The target was a PaaI family thioesterase from a Planctomycetaceae bacterium.

Target sequence: MLHRQVPLLDTLGIEPIEAHKGVARLRMTVDERHLRTLGMLHGGVTATLLDTALGYAVTSLAAEGFHAVTAQLNVNFTRPVSRGEVLEATGLVLHSGSQTAVASGEVRNADGKLIATATGTFLYLRLS

Starting minibinder sequence: SNRFMAGLMGYSNKQIIEQAKKDPAFKKQLREALDDFKKNGKNSRAAAFMPPERLERLYEAFKKIQ

Folding the sequences together gives this model.
Amino acid sequence: MLHRQVPLLDTLGIEPIEAHKGVARLRMTVDERHLRTLGMLHGGVTATLLDTALGYAVTSLAAEGFHAVTAQLNVNFTRPVSRGEVLEATGLVLHSGSQTAVASGEVRNADGKLIATATGTFLYLRLS
Amino acid sequence: SNRFMAGLMGYSNKQIIEQAKKDPAFKKQLREALDDFKKNGKNSRAAAFMPPERLERLYEAFKKIQ
Repeated sequence: MLHRQVPLLDTLGIEPIEAHKGVARLRMTVDERHLRTLGMLHGGVTATLLDTALGYAVTSLAAEGFHAVTAQLNVNFTRPVSRGEVLEATGLVLHSGSQTAVASGEVRNADGKLIATATGTFLYLRLS
Repeated sequence: SNRFMAGLMGYSNKQIIEQAKKDPAFKKQLREALDDFKKNGKNSRAAAFMPPERLERLYEAFKKIQ
């Protein structure tokens, strides 16, 4: 059974822009639902955005009927983010094997400043 | 929208068509996405998430269930 939307992406307002040839681009505008104390973007939201970007990049190389499942994600947070900022996440497949893939990614703000970077390992699993 | 097509990337064309048979709202969204692909080709929203040759096969299968 197909679901038209991924509920978490809808909940967070994560917008996929493109995902093809091992590259993905996503966008998210920071608002109240994303904030931790002190009015800064919660690191977990940033990690979700990166996981999504890397996962879509990997899925863009998957055979029909397969998707990417995260096995490992490592994130470095490099800059705080405030409400109202627009973030763009990119994912890039570094290596794709028969059953696994490795990807990297980053999040930047509208001024091009690095917000976070990630690497991850993904498994190709058949959708049922 | 972009979320619709992105969400379909991991499914087979067969699975997508089976869903369209069961769900009129899904079928309508799929029709709109495939119509955009036929009008705009590689510049369509759908082509940002699926290869054009796969989209051609999906479109042909969709025509059979309209």

All structures and changes in binding were computed predictions, and none was checked by experiment.

## Trial 1

The binder swaps R3Y+F49V weakened predicted binding, and the starting design remained the running best. In helix 1, R3 had formed a salt bridge with target D10, while F49 in helix 4 had covered target P16 through A19. The variant could not be placed reliably, so the lost charge and the smaller hydrophobic side chain were only possible causes.

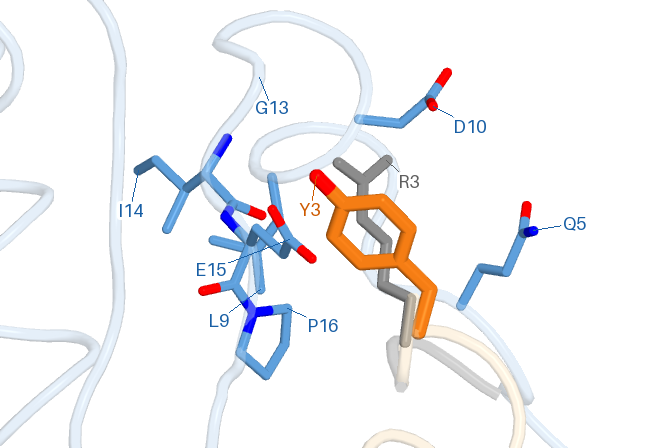
R3Y near target D10, I14 and P16, with the old side chain gray, the new one orange and target residues blue. Dashes in these pictures mark polar contacts in a single prediction; the text goes by what most predictions agree on, which may be fewer bonds.

## Trial 2

With Q15F+A48N, predicted binding was stronger, and both swaps were carried forward. In helix 2, Q15 had only grazed the target, whereas F15 rested against target S128, which also gained contacts from binder Y11 and S12. In helix 4, N48 preserved alanine's contacts with target E18 and A19. Closer packing around target S128 may have outweighed the loss of binder R54's salt bridge to target E64.

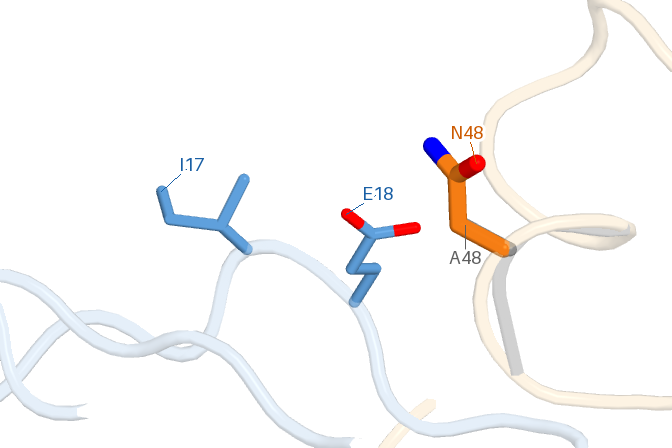
A48N beside target I17 and E18.

## Trial 3

A6L+Q29R+A46P strengthened predicted binding and became the running best. In helix 1, L6 met target P16 and Y56 as alanine had, plausibly filling that hydrophobic site more fully. R29 in helix 3 just reached target H3. P46 in helix 4 made no lasting contact, although its neighbor A47 gained a backbone hydrogen bond to target H20. The three contributions could not be separated.

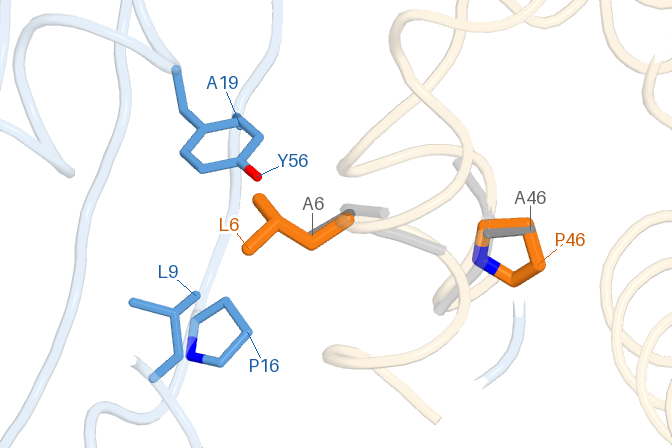
A6L and A46P, shown with target L9, P16, A19 and Y56.

## Trial 4

The reversion F15Q+N48A gave weaker predicted binding and was discarded. Binder F15 had lain against target L2 and S128, but glutamine made only glancing contacts, and binder S12 lost its hydrogen bond to target S128. Position 48 kept the same partners, suggesting, without isolating it, a role for the aromatic ring at position 15.

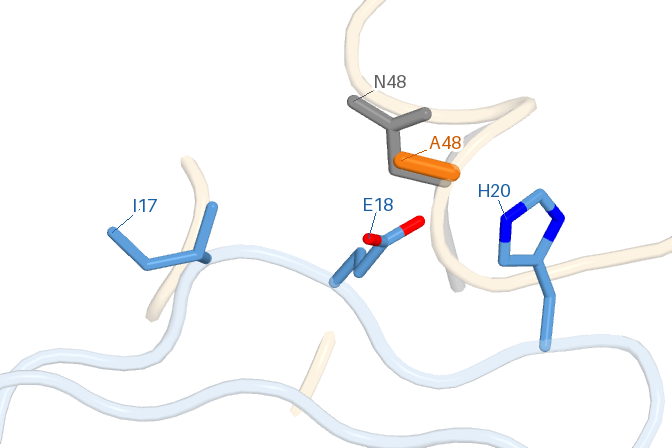
N48A beside target I17, E18 and H20.

## Trial 5

Predicted binding was far weaker with L6R+K14E+R57P, which was not kept. No dependable complex emerged. L6R put a charge where leucine had met target P16 and Y56, while R57P removed a salt bridge partner for target E64 and may have distorted helix 5. K14 in helix 2 had only brushed that same glutamate.

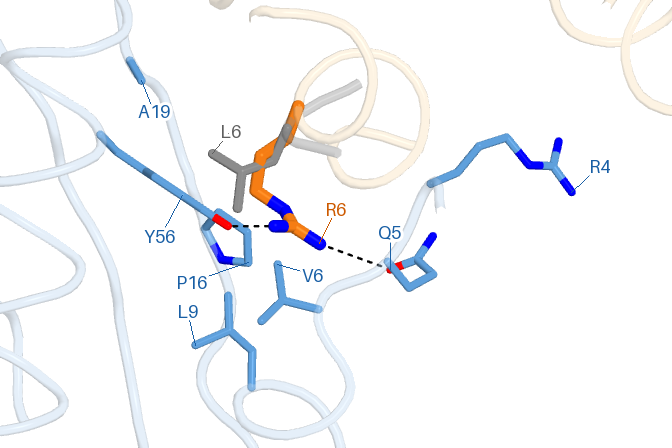
L6R among target L9, P16, A19 and Y56.

## Trial 6

N2V+Y11A greatly weakened predicted binding and was dropped. N2 in helix 1 had hydrogen-bonded to the backbone of target P16, and loop residue Y11 had contacted target L2, Q5, L127 and S128. Valine lacks a polar side chain and alanine cannot span that surface, so either could have contributed, although the variant's placement was uncertain.

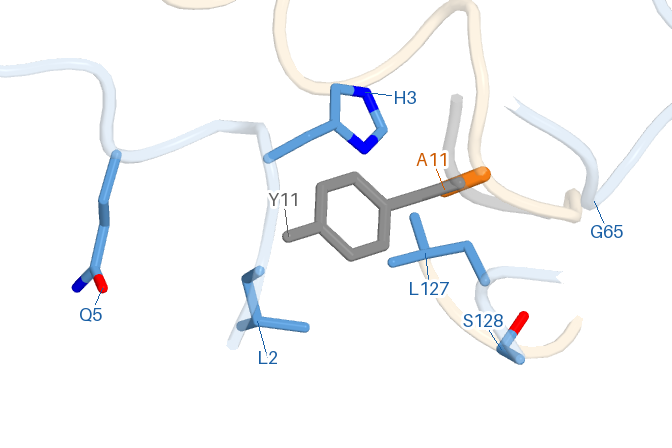
Y11A near target L2, Q5, L127 and S128.

## Trial 7

The adjacent swaps L8M+M9H+G10E were rejected, with much weaker predicted binding. L8 in helix 1 had touched target L2. In the following loop, M9 had nestled among target A19, Y56, T59 and S60, and G10 had shared a backbone hydrogen bond with target F66. No reliable arrangement was found, but a more polar residue at 9 or a bulkier one at 10 could have disrupted this close fit.

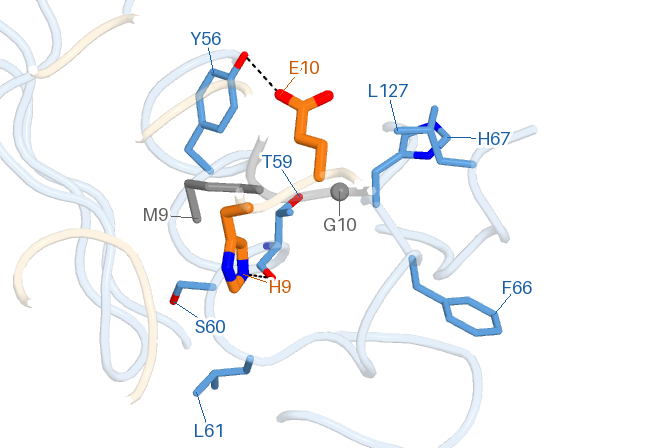
G10E and M9H with target Y56, T59, S60 and F66.

## Trial 8

A25E+M50L made predicted binding far stronger and became the running best. Neither position 25 in helix 3 nor loop position 50 contacted the target consistently, before or after. Elsewhere, binder R3 and R29 gained hydrogen bonds to target H3, while R3 stopped packing against target P16. Contacts at the swapped positions did not explain the gain, which may have arisen through the binder's own fold.

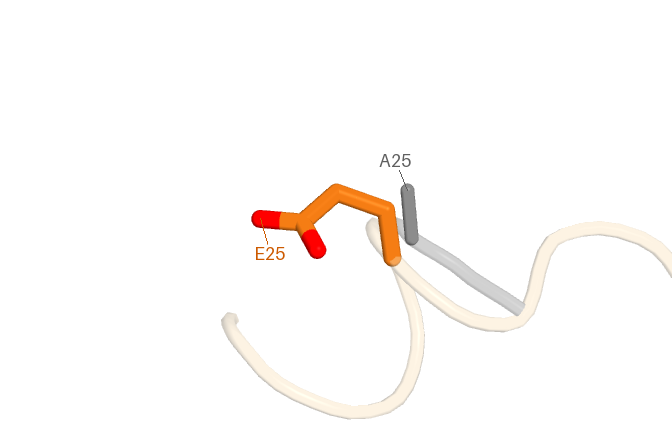
A25E, with no target residue close enough to be drawn.

## Trial 9

After L6I+R54D, predicted binding was much weaker, and the running best stood. I6 still met target P16 and Y56, but D54 in helix 5 lost arginine's contact with target E64, as did the packing of binder N13. An acidic residue may have been unwelcome near that glutamate, and isoleucine's branching may have suited helix 1 less well than leucine.

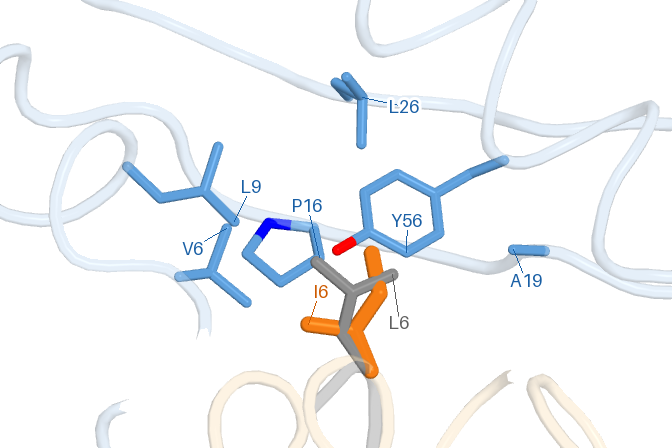
L6I among target V6, L9, P16 and Y56.

## Trial 10

L6N+Y11R produced far weaker predicted binding and was set aside. Binder L6 had contacted target P16 and Y56, and binder Y11 had leaned on target L2 and L127. Both swaps brought strongly polar groups to largely nonpolar partners, a plausible mismatch, though the modelled complex was too uncertain to show new contacts.

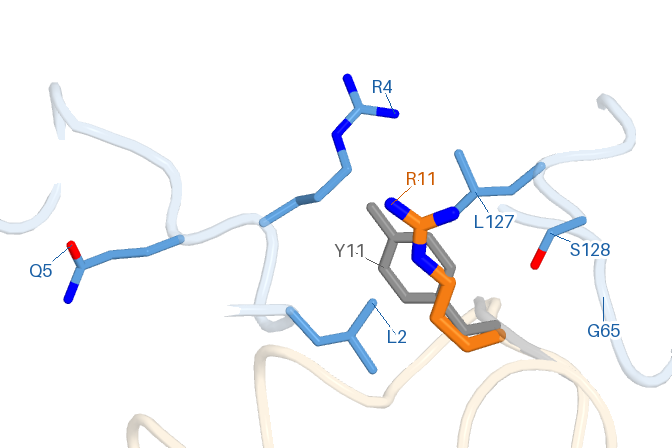
Y11R near target L2, Q5 and L127.

## Trial 11

Predicted binding weakened sharply with R3T+F15Q, and neither swap was retained. Binder R3 had paired with target D10 and hydrogen-bonded to the backbones of target H3 and V6, whereas the short, neutral threonine touched only target Q5. At binder position 15, glutamine again loosened the contact with target L2 and S128. Both losses probably mattered.

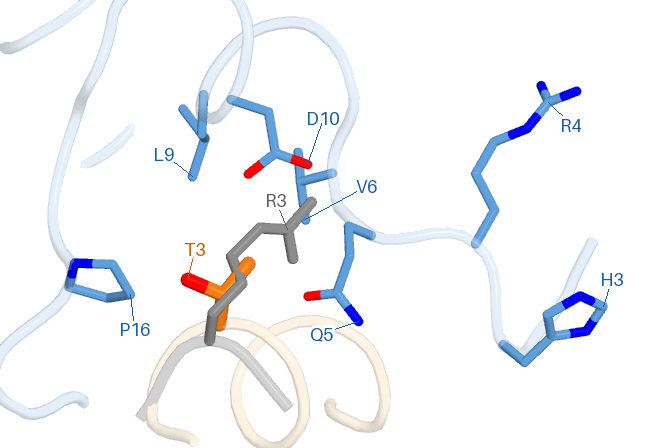
R3T with target H3, Q5, V6 and D10.

## Trial 12

Q19M+R57E led to weaker predicted binding and was not adopted. In helix 2, M19 failed to maintain glutamine's contact with target L2. In helix 5, E57 replaced a salt bridge to target E64 with a nearby like charge, presumably repulsive. Binder R54 formed its own salt bridge to that glutamate, apparently without making up the difference.

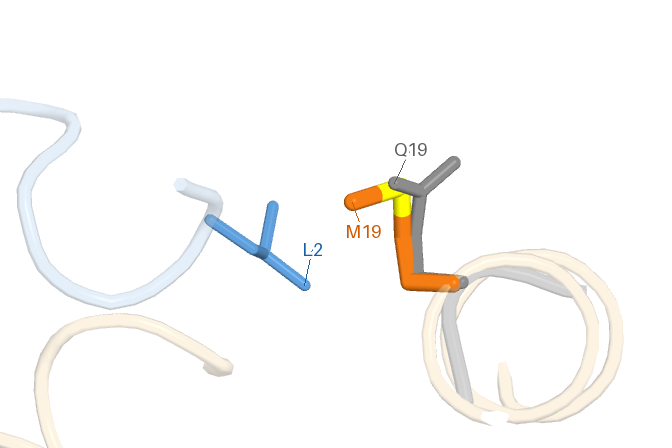
Q19M beside target L2.

## Trial 13

For N2T+Y11R+R54Q, predicted binding was far weaker, leaving the running best unchanged. Binder T2 preserved the hydrogen bond and packing with target P16. However, R11 kept only target L127 of tyrosine's two leucine partners, and Q54 lost touch with target E64. Binder R3 and S12 also lost hydrogen bonds, so the damage appeared to be distributed.

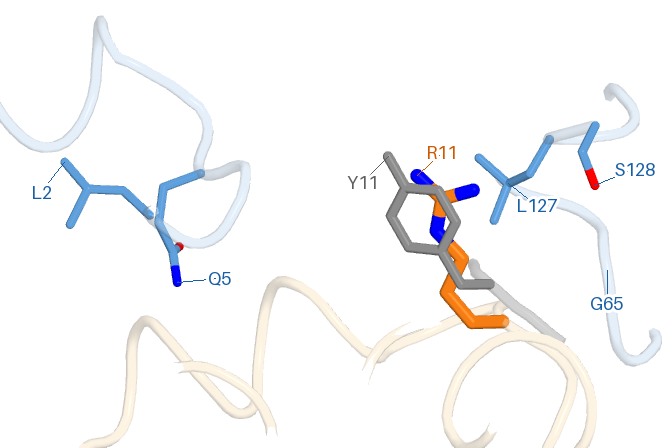
Y11R with target L2, L127 and S128.

## Trial 14

N2L+S12N+F26Y was discarded after predicted binding weakened greatly. Leucine's side chain could not reproduce binder N2's hydrogen bond to target P16. Loop residue S12 had sat against target E64 and S128, and F26 in helix 3 against target L2, where larger or more polar replacements might have fitted poorly. Without a trustworthy complex, the cause remained open.

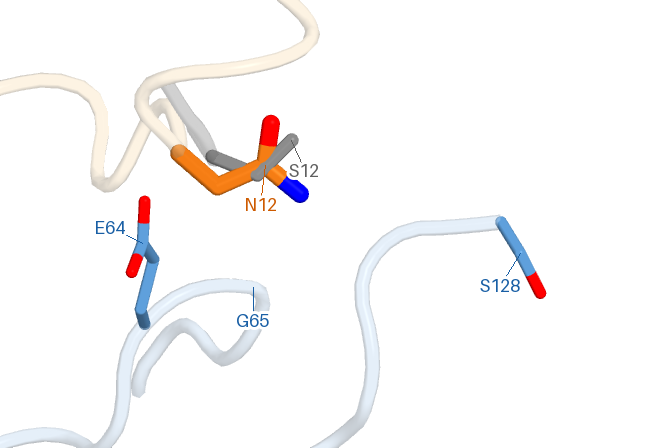
S12N near target E64, G65 and S128.

## Trial 15

Much weaker predicted binding followed F4Y+A47M, which was not carried forward. Y4 in helix 1 still touched target H3, and M47 in helix 4 retained the backbone hydrogen bond to target H20. These unchanged contacts offered no explanation, but binder R3 and R29 lost their hydrogen bonds to the target's N-terminal loop, suggesting an indirect disturbance.

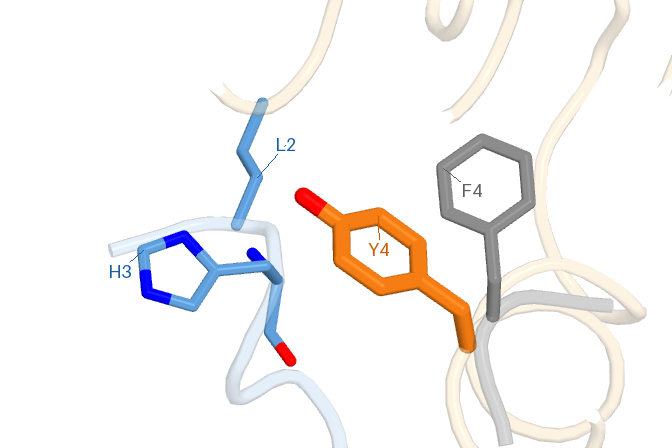
F4Y beside target L2 and H3.

## Trial 16

F4H+R54Y left predicted binding far weaker and was rejected. Binder F4 had rested on target H3, and binder R54 on target E64. Reduced hydrophobicity at the first position or the missing positive charge at the second could have been responsible, but the variant had no well-defined placement.

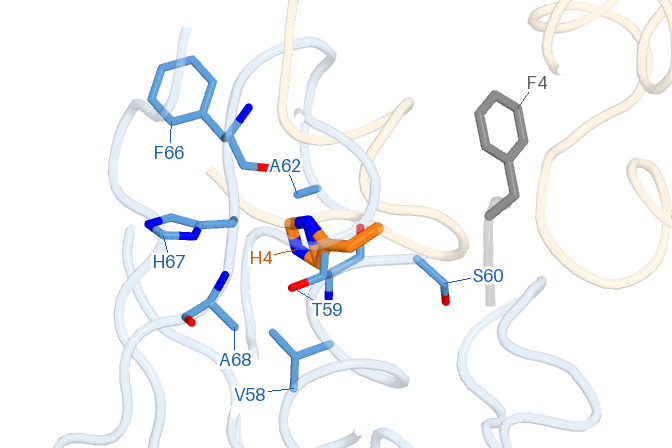
F4H, with the variant laid onto the earlier design's pose, shown with target T59, S60, F66 and H67.

## Trial 17

With S12P+A47S, predicted binding was much weaker, and both swaps were dropped. In the binder loop, P12 touched target E64 and G65 but lost serine's backbone hydrogen bond to target S128, possibly because proline has no amide hydrogen. Binder S47 kept the backbone bond to target H20, while binder R3 lost its bonds to target H3 and V6.

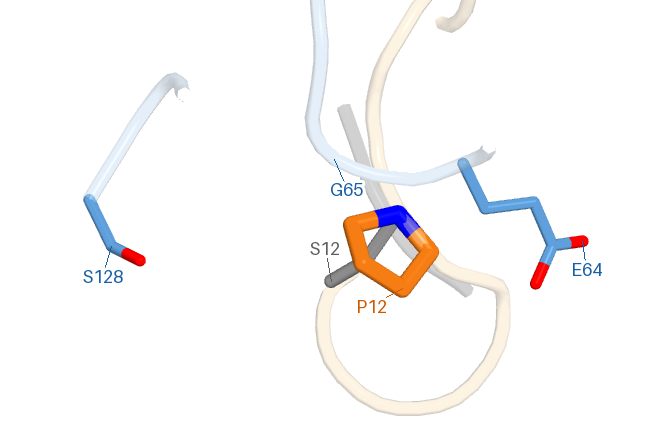
S12P near target E64, G65 and S128.

## Trial 18

L8V+G10I+N48Y weakened predicted binding by a large margin and was not kept. The shorter V8 no longer reached target L2. I10 pressed against target H67 and L127 but gave up glycine's backbone hydrogen bond with target F66, suggesting that a side chain here hindered the main chains' approach. Binder Y48 retained asparagine's contacts with target E18 and A19.

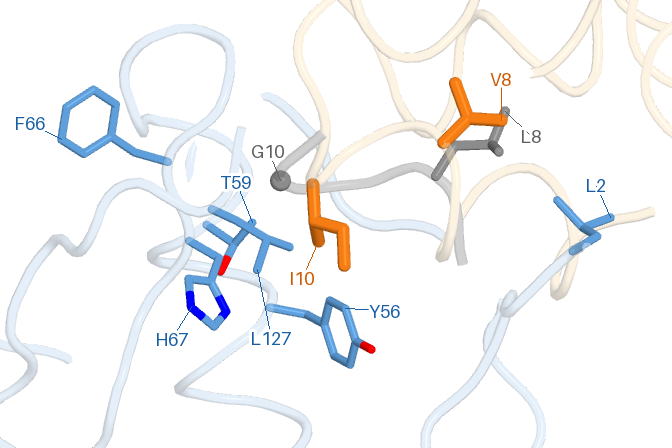
G10I and L8V with target L2, F66, H67 and L127.

## Final design and target preferences

The best design overall came from trial 8 and carried A6L+Q15F+A25E+Q29R+A46P+A48N+M50L. Its predicted binding was far stronger than that of the starting design, and its interface was modelled with confidence.

Final sequence: SNRFMLGLMGYSNKFIIEQAKKDPEFKKRLREALDDFKKNGKNSRPANFLPPERLERLYEAFKKIQ

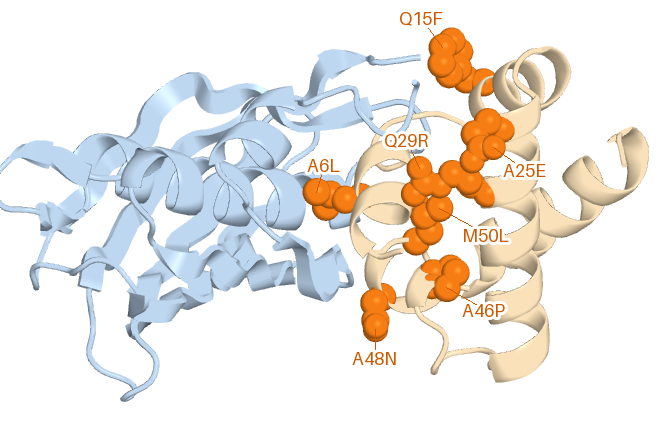
The final complex, with the target pale blue, the binder pale orange and side chains that differ from the start as orange spheres.

Because every trial combined swaps, preferences at single positions were inferences. The predictions favored hydrophobic side chains at binder L6, M9 and F49, over the target surface around P16, A19 and Y56. They also favored aromatic residues at binder positions 11 and 15, which joined L8, Q19 and F26 around target L2 and reached the target's C-terminus.

Among polar contacts, the predictions favored arginine at binder position 3, facing target D10 and the N-terminal backbone, and at positions 54 and 57, facing target E64. A small hydrogen-bonding side chain at binder position 2 engaged target P16. Glycine at 10 and serine at 12 allowed backbone bonds to target F66 and S128, whereas the backbone bonds at binder positions 47 and 48 survived each side chain tried.

The predictions disfavored variants with polar or charged residues at binder position 6, loss of the ring at 11 or 15, bulk at 10, proline at 12, or acidic residues facing target E64. Even variants with conservative swaps at binder positions 4 and 6 fared poorly, although each carried a second change.